The target was parvalbumin.

Target sequence: MSLTSILSADAIDCALKDCQAPDSFSPKKFFQLCGMTKKSPQDVKNIFNILDNDASGFIEEDELKFFLQRFSGGARVLTDKETKAFLAAADDDSDGKIGAEEFQAMVLS

Starting binder: SNNNANLTAEERIELRYLFNRTMWLVEKIRKLGASERDIRAIMSLVERYRRTRSARILKRAIMIAKRVLRRLLAQ

Structure prediction before any mutation:
Amino acid sequence: MSLTSILSADAIDCALKDCQAPDSFSPKKFFQLCGMTKKSPQDVKNIFNILDNDASGFIEEDELKFFLQRFSGGARVLTDKETKAFLAAADDDSDGKIGAEEFQAMVLS
Amino acid sequence: SNNNANLTAEERIELRYLFNRTMWLVEKIRKLGASERDIRAIMSLVERYRRTRSARILKRAIMIAKRVLRRLLAQ
Repeated sequence: MSLTSILSADAIDCALKDCQAPDSFSPKKFFQLCGMTKKSPQDVKNIFNILDNDASGFIEEDELKFFLQRFSGGARVLTDKETKAFLAAADDDSDGKIGAEEFQAMVLS
Repeated sequence: SNNNANLTAEERIELRYLFNRTMWLVEKIRKLGASERDIRAIMSLVERYRRTRSARILKRAIMIAKRVLRRLLAQ
């Protein structure tokens, strides 16, 4: 299952264009623009499982650093500031990783 | 057969994604004090990836690097 089977390619392109500049990425704005915030909890769970490339049950810092590249192969690398802010946004317990429930809460809150 | 010559654009993008993650993890564990032996084991897989262009080898390198990372963080 691919991200474009759940999310509109046009919405993804819009979201990527909005955050092209370094340090302009905001997780909540990206989720809104790519249409993730309007998906069912099951769709968000399916997106989490796609993003969890290692099938560890968690999205980890290395996967967040290269998060945008999962949506487009030509997308930029997140800055360290953006990566830390992304972790902090999901963060109830500061464990350096994002579980499925934390991801769903961050997307659908 | 000649795996590298037949890679799709999508497969090349995935290899770049996996390689970037591998090298980022190697640098992170170096900063956390990973042993030279552990670094060498991972870099041996990276060198094999360079010759074979196999995503499977990079995924193995990532798995080992994350195992080392978890061990270091548990100290």

All structures and changes in binding described here were predicted by computer, not measured.

## Candidate 1: L25R

L25R put arginine on the binder's first helix, where leucine had rested against the target's D62. The candidate ranked lower than the starting design, which remained the running best. No reliable binding pose emerged, so the contacts could not explain why a positive charge beside an aspartate did not help.

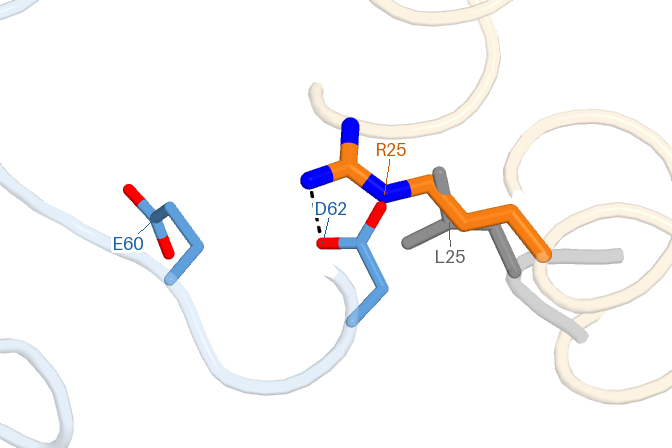
L25R near the target's E60 and D62, with the old side chain in gray, the new one in orange and target residues in blue. Only one of the repeated predictions is pictured each time, with dashes for its possible hydrogen bonds; the text counts only contacts that most of the models share.

## Candidate 2: R21Y

R21Y replaced a first-helix arginine that formed salt bridges with the target's D54, D62 and E63, hydrogen-bonded to N53, and lay against E63 and F66. It ranked lower, and its placement on the target was uncertain. Tyrosine can pack and hydrogen-bond, but a neutral ring was probably a poor match for clustered negative charges.

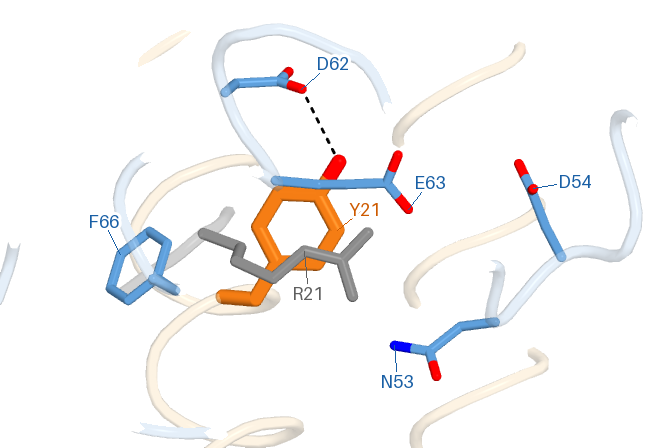
R21Y beside the target's N53, D54, D62, E63 and F66.

## Candidate 3: N20D, R21E, L25I, K28M

These mutations all fell on the first helix. N20 had touched the target's F66, R21 its acidic cluster and L25 its D62, while K28 had paired with its E61. Together they ranked far lower, with no dependable pose. Adding two negative charges and removing two positive ones likely made this helix ill suited to an acidic surface, though no single mutation could be blamed.

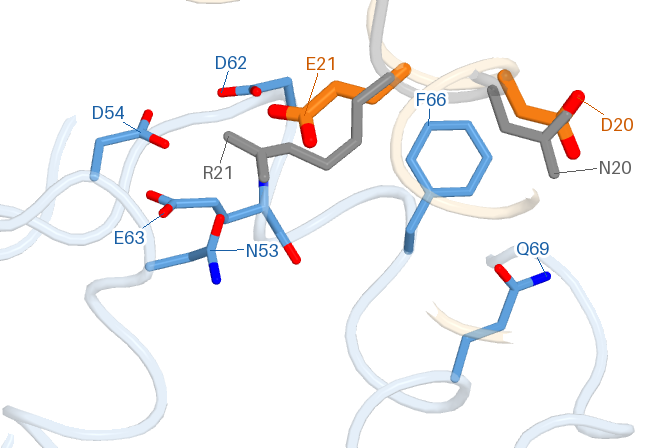
R21E and N20D overlaid on the earlier pose, near the target's D54, D62, E63, F66 and Q69.

## Candidate 4: L25K

L25K exchanged the leucine lying against the target's D62 for a flexible, positively charged lysine. This ranked lower than the running best. The complex could not be modelled with confidence; as with arginine, a nearby opposite charge was not enough.

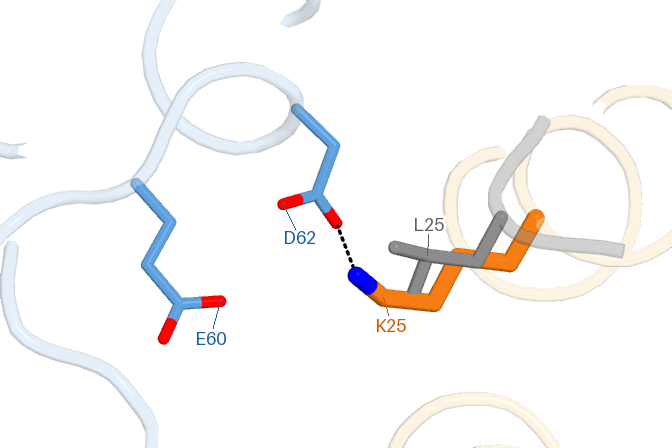
L25K beside the target's E60 and D62.

## Candidate 5: I62H

I62H altered the binder's third helix at a residue that made no consistent contact with the target. The candidate ranked far lower and had no settled pose. Interface contacts did not explain this. One possibility is that the hydrophobic isoleucine helped hold the binder's helices together, a job less suited to polar histidine.

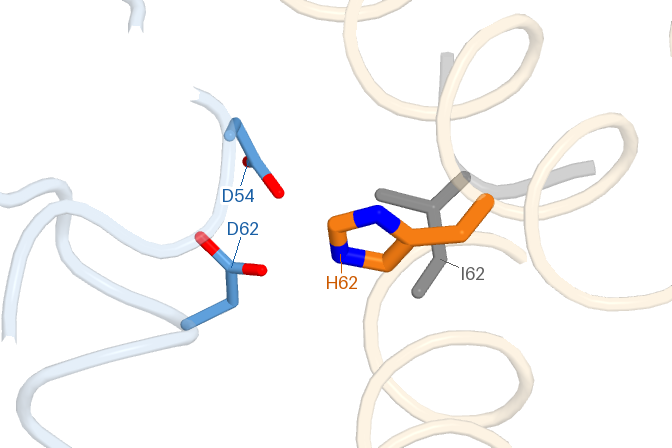
The binder's I62H overlaid on the earlier pose, with the target's D54 and D62.

## Candidate 6: R21K

R21K kept the positive charge of the residue that bridged the target's D54, D62 and E63 and also contacted N53 and F66. It ranked far lower, leaving the binding geometry unresolved. Charge alone was apparently insufficient. Arginine's flat guanidinium group can donate hydrogen bonds to several partners across a broad span, which lysine's shorter reach and compact tip may not have covered.

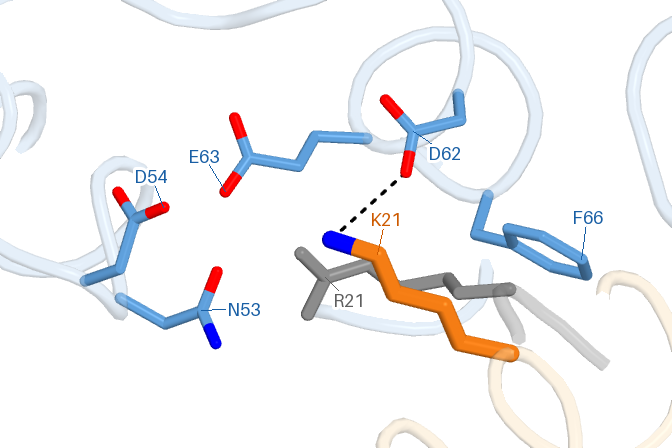
R21K among the target's N53, D54, D62, E63 and F66.

## Candidate 7: Y17W, L18H, K28N, K66H

On the first helix, Y17 had lain against the target's F66 and R70, L18 had grazed N53, and K28 had paired with E61. On the third, K66 had bridged the target's D54, E60 and D62. With all four mutated, the design ranked far lower. No trustworthy pose was found. Losing two lysines that faced acidic residues was a plausible cause, but the other two mutations could also have contributed.

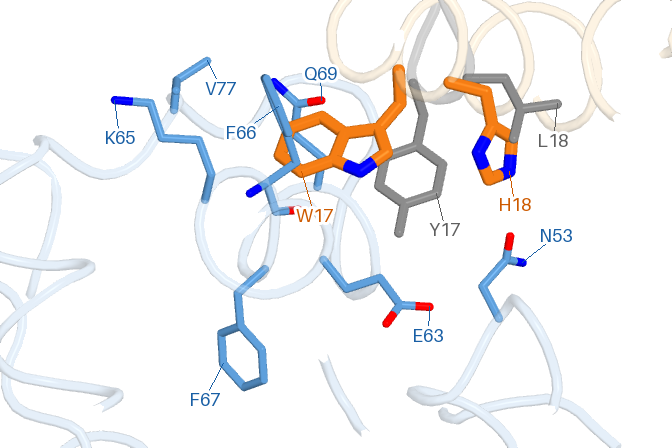
Y17W and L18H overlaid on the earlier pose, near target residues including N53, F66 and Q69.

## Candidate 8: R16N, R21M, W24Y, K28Y

Before these first-helix mutations, R16 hydrogen-bonded to the backbone of the target's G73, and W24 lay across the target's E61, D62, K65 and F66. R21 and K28 supplied salt bridges. The combination ranked lower, without a clear pose. Removing three positive charges probably reduced the predicted attraction to the target, although the individual effects could not be separated.

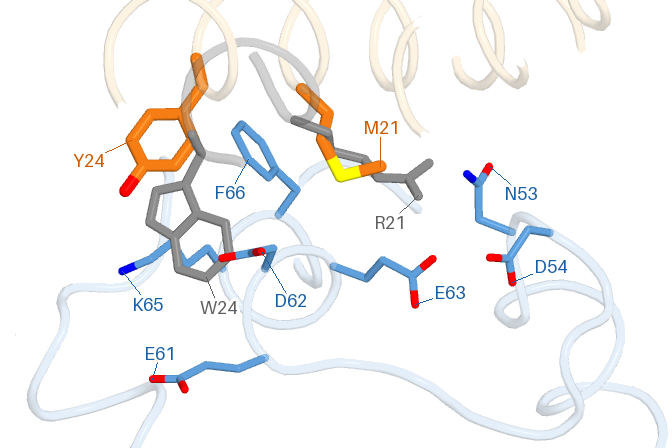
R21M and W24Y with target residues including D54, E61, D62, E63 and F66.

## Candidate 9: W24Y

W24Y, now alone, put a smaller aromatic ring where tryptophan had covered the target's E61, D62, K65 and F66. It ranked higher and became the running best. Tyrosine kept contact with all of those residues and added a hydrogen bond to E61. Its hydroxyl-bearing ring likely suited a patch that offered both nonpolar surface and a polar partner. The same mutation had been part of candidate 8, showing how a group can conceal a useful change.

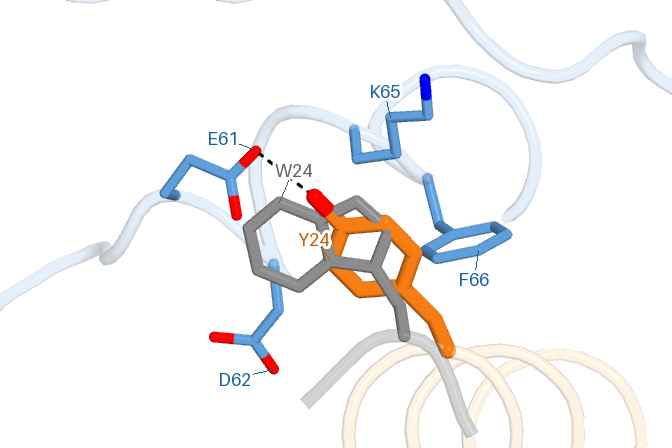
W24Y against the target's E61, D62, K65 and F66.

## Candidate 10: K28Y

K28Y replaced the lysine that formed a salt bridge with the target's E61. Against the new running best, it ranked lower. Y28 found no lasting contact, and the binder's Y24 lost its hydrogen bond to E61 and its packing against E61 and D62. A hydrogen bond appeared between the binder's E10 and the target's T4. K28 may therefore have helped seat Y24, one helical turn away, besides contributing its own charge.

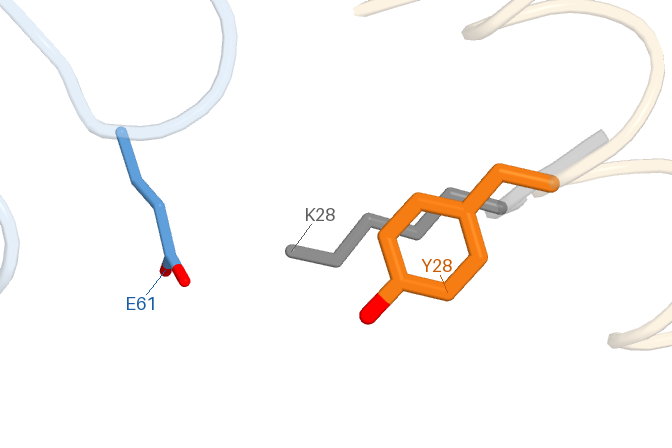
K28Y beside the target's E61.

## Candidate 11: E10P, Y24N, K28E, K59E

In the running best, E10 hydrogen-bonded to the target's S2, Y24 and K28 both engaged its E61, and K59 on the third helix just brushed its N53. Mutating all four gave a design that ranked far lower and could not be placed reliably. Several causes were plausible: proline can disrupt a helix, asparagine lacks the ring's packing surface, and glutamate at 28 could repel the target's E61.

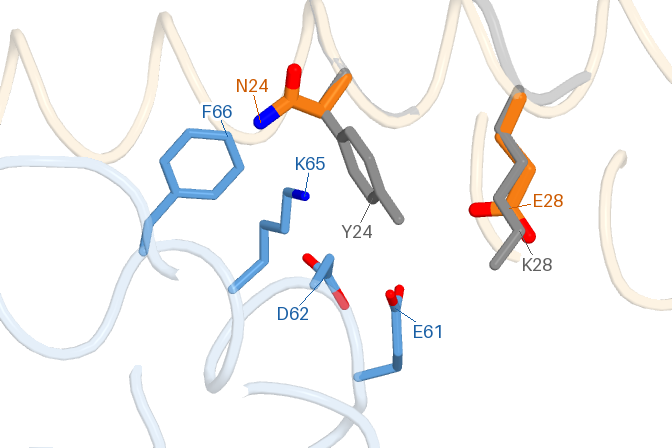
Y24N and K28E overlaid on the earlier pose, with the target's E61, D62, K65 and F66.

## Candidate 12: I13M

I13M changed a residue early in the first helix that touched G73, in a target loop. The candidate ranked higher, so M13 joined Y24 in the running best. Methionine still touched G73, and the binder's R21 regained the hydrogen bond to the target's N53 seen in the starting design. A longer, unbranched side chain may have let the helix settle more comfortably, though the contacts changed too little to be sure.

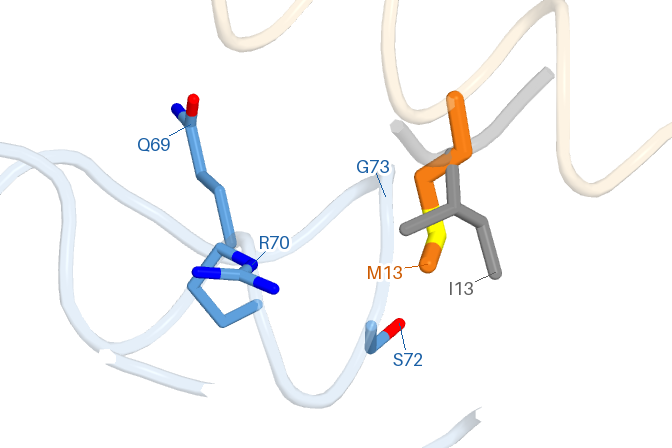
I13M near the target's Q69, R70, S72 and G73.

## Candidate 13: L25R

L25R again replaced the leucine against the target's D62, this time in a binder carrying M13 and Y24. It ranked far lower. R25 formed salt bridges with the target's D54, E60 and D62, and the binder's E14 gained a hydrogen bond to N53, while the binder's K66 lost its bridge to D62. R25 and K66 may have competed for the same carboxylates, but the contacts did not account for so large a drop.

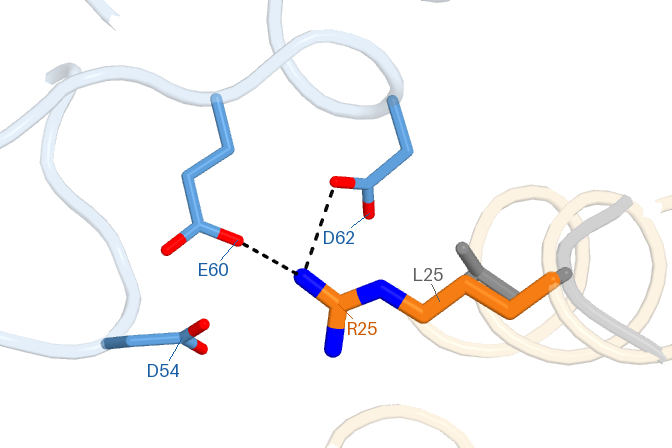
L25R with the target's D54, E60 and D62.

## Candidate 14: N20D, L25R, I64L, L69K

Here L25R came with three other mutations. N20 had touched the target's F66 and by now hydrogen-bonded to Q69, and L25 had rested on D62. I64 and L69, on the third helix, had no regular target contact. This candidate ranked higher, and all four mutations passed into the running best.

D20 kept the contacts of N20, while L64 and K69 still had no stable target partner. R25 bridged the target's E60 and D62, and the binder's K66 again lost D62, so that loss alone could not explain candidate 13. This time R25 did not pair with the target's D54, perhaps sharing the acidic patch better with K66. The gain could be assigned only to the combination.

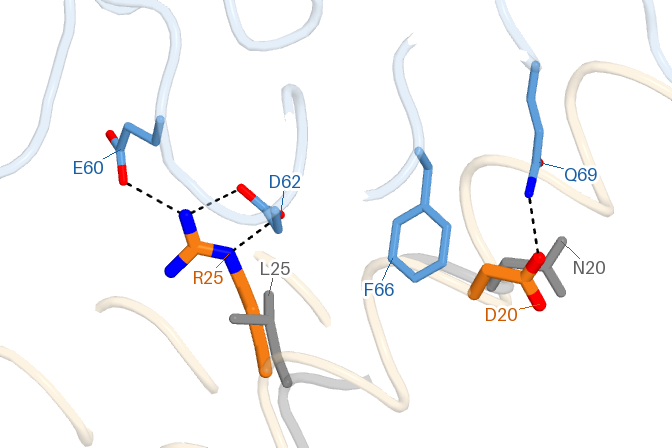
N20D and L25R with the target's E60, D62, F66 and Q69.

## Candidate 15: Y24V

Y24V put a small, branched side chain in place of the ring that hydrogen-bonded to the target's E61 and also covered D62, K65 and F66. The result ranked far lower, with no convincing pose. Valine was probably too short to span this patch, and its side chain could offer no hydrogen bond.

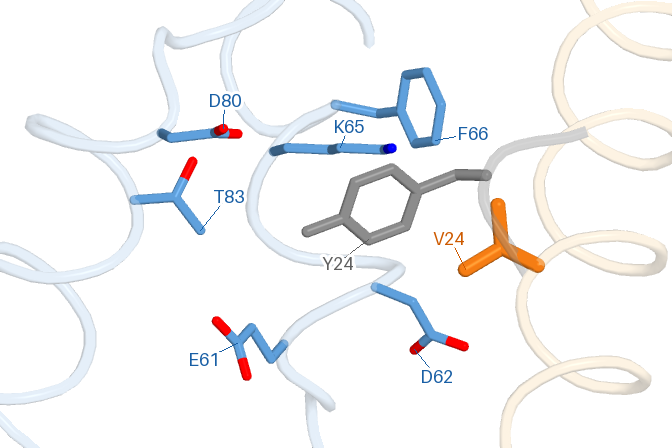
Y24V near target residues including E61, D62, K65 and F66.

## Candidate 16: M13I, Y24W, R25L, L64I

These mutations restored four starting residues. In the running best, M13 touched the target's R70, S72 and G73, Y24 hydrogen-bonded to E61, R25 bridged E60 and D62, and L64 had no steady partner. The reversion ranked far lower. I13 reached only G73, W24 packed without the hydrogen bond, and L25 simply lay against D62. The binder's K66 recovered its bridge to D62 and packed against E60, which apparently did not offset the combined losses.

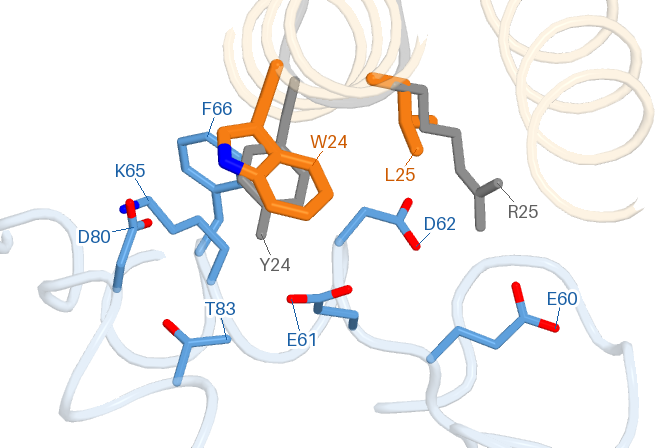
Y24W and R25L with target residues including E60, E61, D62, K65 and F66.

## Candidate 17: R16D, Y17S, R21M, Y24L

This set ran along the first helix's contact face. R16 had touched the target's Q69 and hydrogen-bonded to the backbone of G73 and A75, while Y17 had lain against N53, F66 and R70. R21 had held the acidic cluster and Y24 the patch around E61. The design ranked far lower, and its pose was undetermined. Losing two arginines and two aromatic rings at once likely removed too much polar bonding and packing.

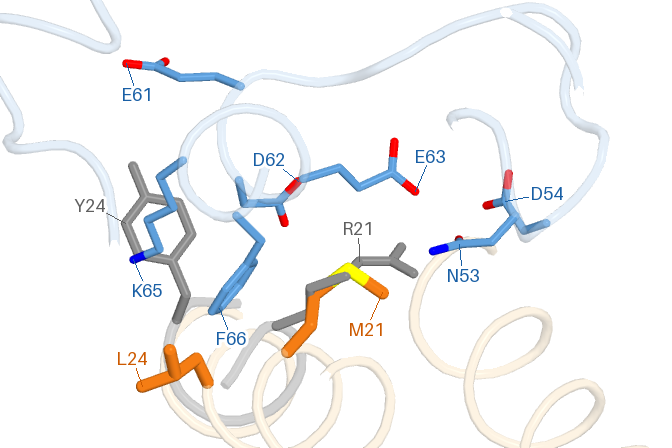
R21M and Y24L near target residues including D54, E61, D62, E63 and F66.

## Candidate 18: L18F

L18F enlarged a first-helix residue that only skimmed the target's N53. It ranked far lower than the running best. F18 packed against N53, and the binder's R25 and M63 gained a salt bridge and a packing contact, respectively, with the target's D54. However, R16 lost its hydrogen bond to the target's G73 backbone, and D20 lost its bond to Q69. The bulkier ring may have tilted the binder toward one side of the site at the other's expense.

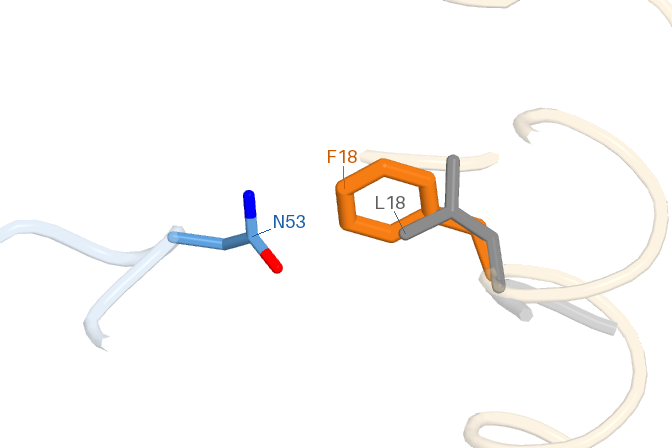
L18F beside the target's N53.

## Candidate 19: D20N, R25L, K66R, K69Y

Before these mutations, D20 contacted the target's F66 and Q69, R25 bridged E60 and D62, K66 bridged D54 and E60, and K69 had no persistent contact. The candidate ranked far lower.

R66 bridged the target's D54, E60, D62 and E63, Y69 hydrogen-bonded to E61, and E14 to N53. The binder's R70 paired with the target's E60 but also approached the like charge of its K97. Meanwhile, position 25 lost its salt bridges, and positions 13, 16 and 20 lost links to the target's S72, G73 and Q69, respectively. Gains on the third helix seemingly could not make up for losses along the first and possible repulsion.

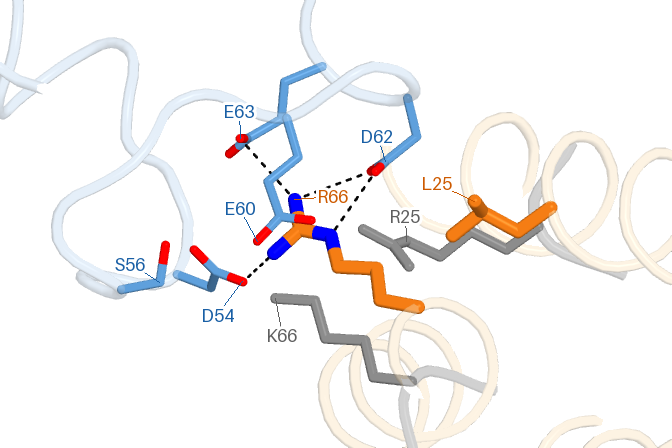
K66R and R25L with the target's D54, S56, E60, D62 and E63.

## The final design

Candidate 14 was the best overall, carrying I13M, N20D, W24Y, L25R, I64L and L69K. It ranked far higher than the starting design, and its interface was predicted with confidence.

Final sequence: SNNNANLTAEERMELRYLFDRTMYRVEKIRKLGASERDIRAIMSLVERYRRTRSARILKRAIMLAKRVKRRLLAQ

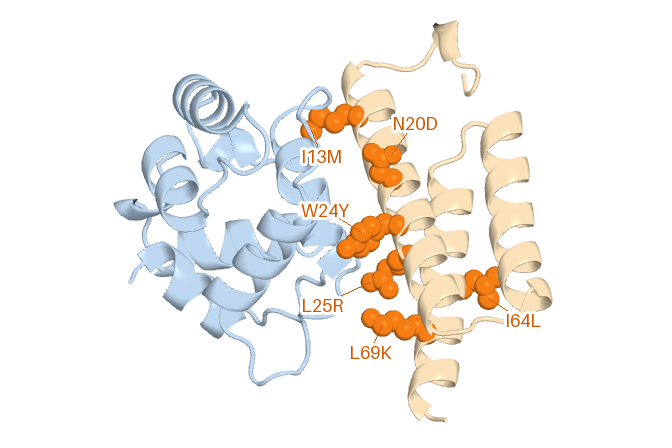
The final complex, with the target in pale blue, the binder in pale orange and side chains that differ from the start as orange spheres.

## What parvalbumin wanted from a binder

The predictions favored an interface carried by the binder's first helix, with positive charges facing the target's D54 and E60 through E63. Position 21 called for arginine, since neither lysine nor tyrosine could replace it. The binder's K28 paired with the target's E61, and K66 reached D54 and E60 from the third helix. Arginine at 25 ranked higher only alongside N20D, I64L and L69K.

For packing, the predictions preferred tyrosine at 24 to tryptophan or valine, and methionine at 13 to isoleucine. The binder's Y17 and D20 lay against the target's F66, and R16 held the loop backbone at G73 and A75, although none of these three binder positions was mutated alone.

The predictions disfavored stripping positive charge from the contact face, placing phenylalanine at 18, or putting histidine at the binder's position 62. Extra salt bridges did not guarantee a higher rank, and designs that gained contacts elsewhere while giving up hydrogen bonds along the first helix ranked lower.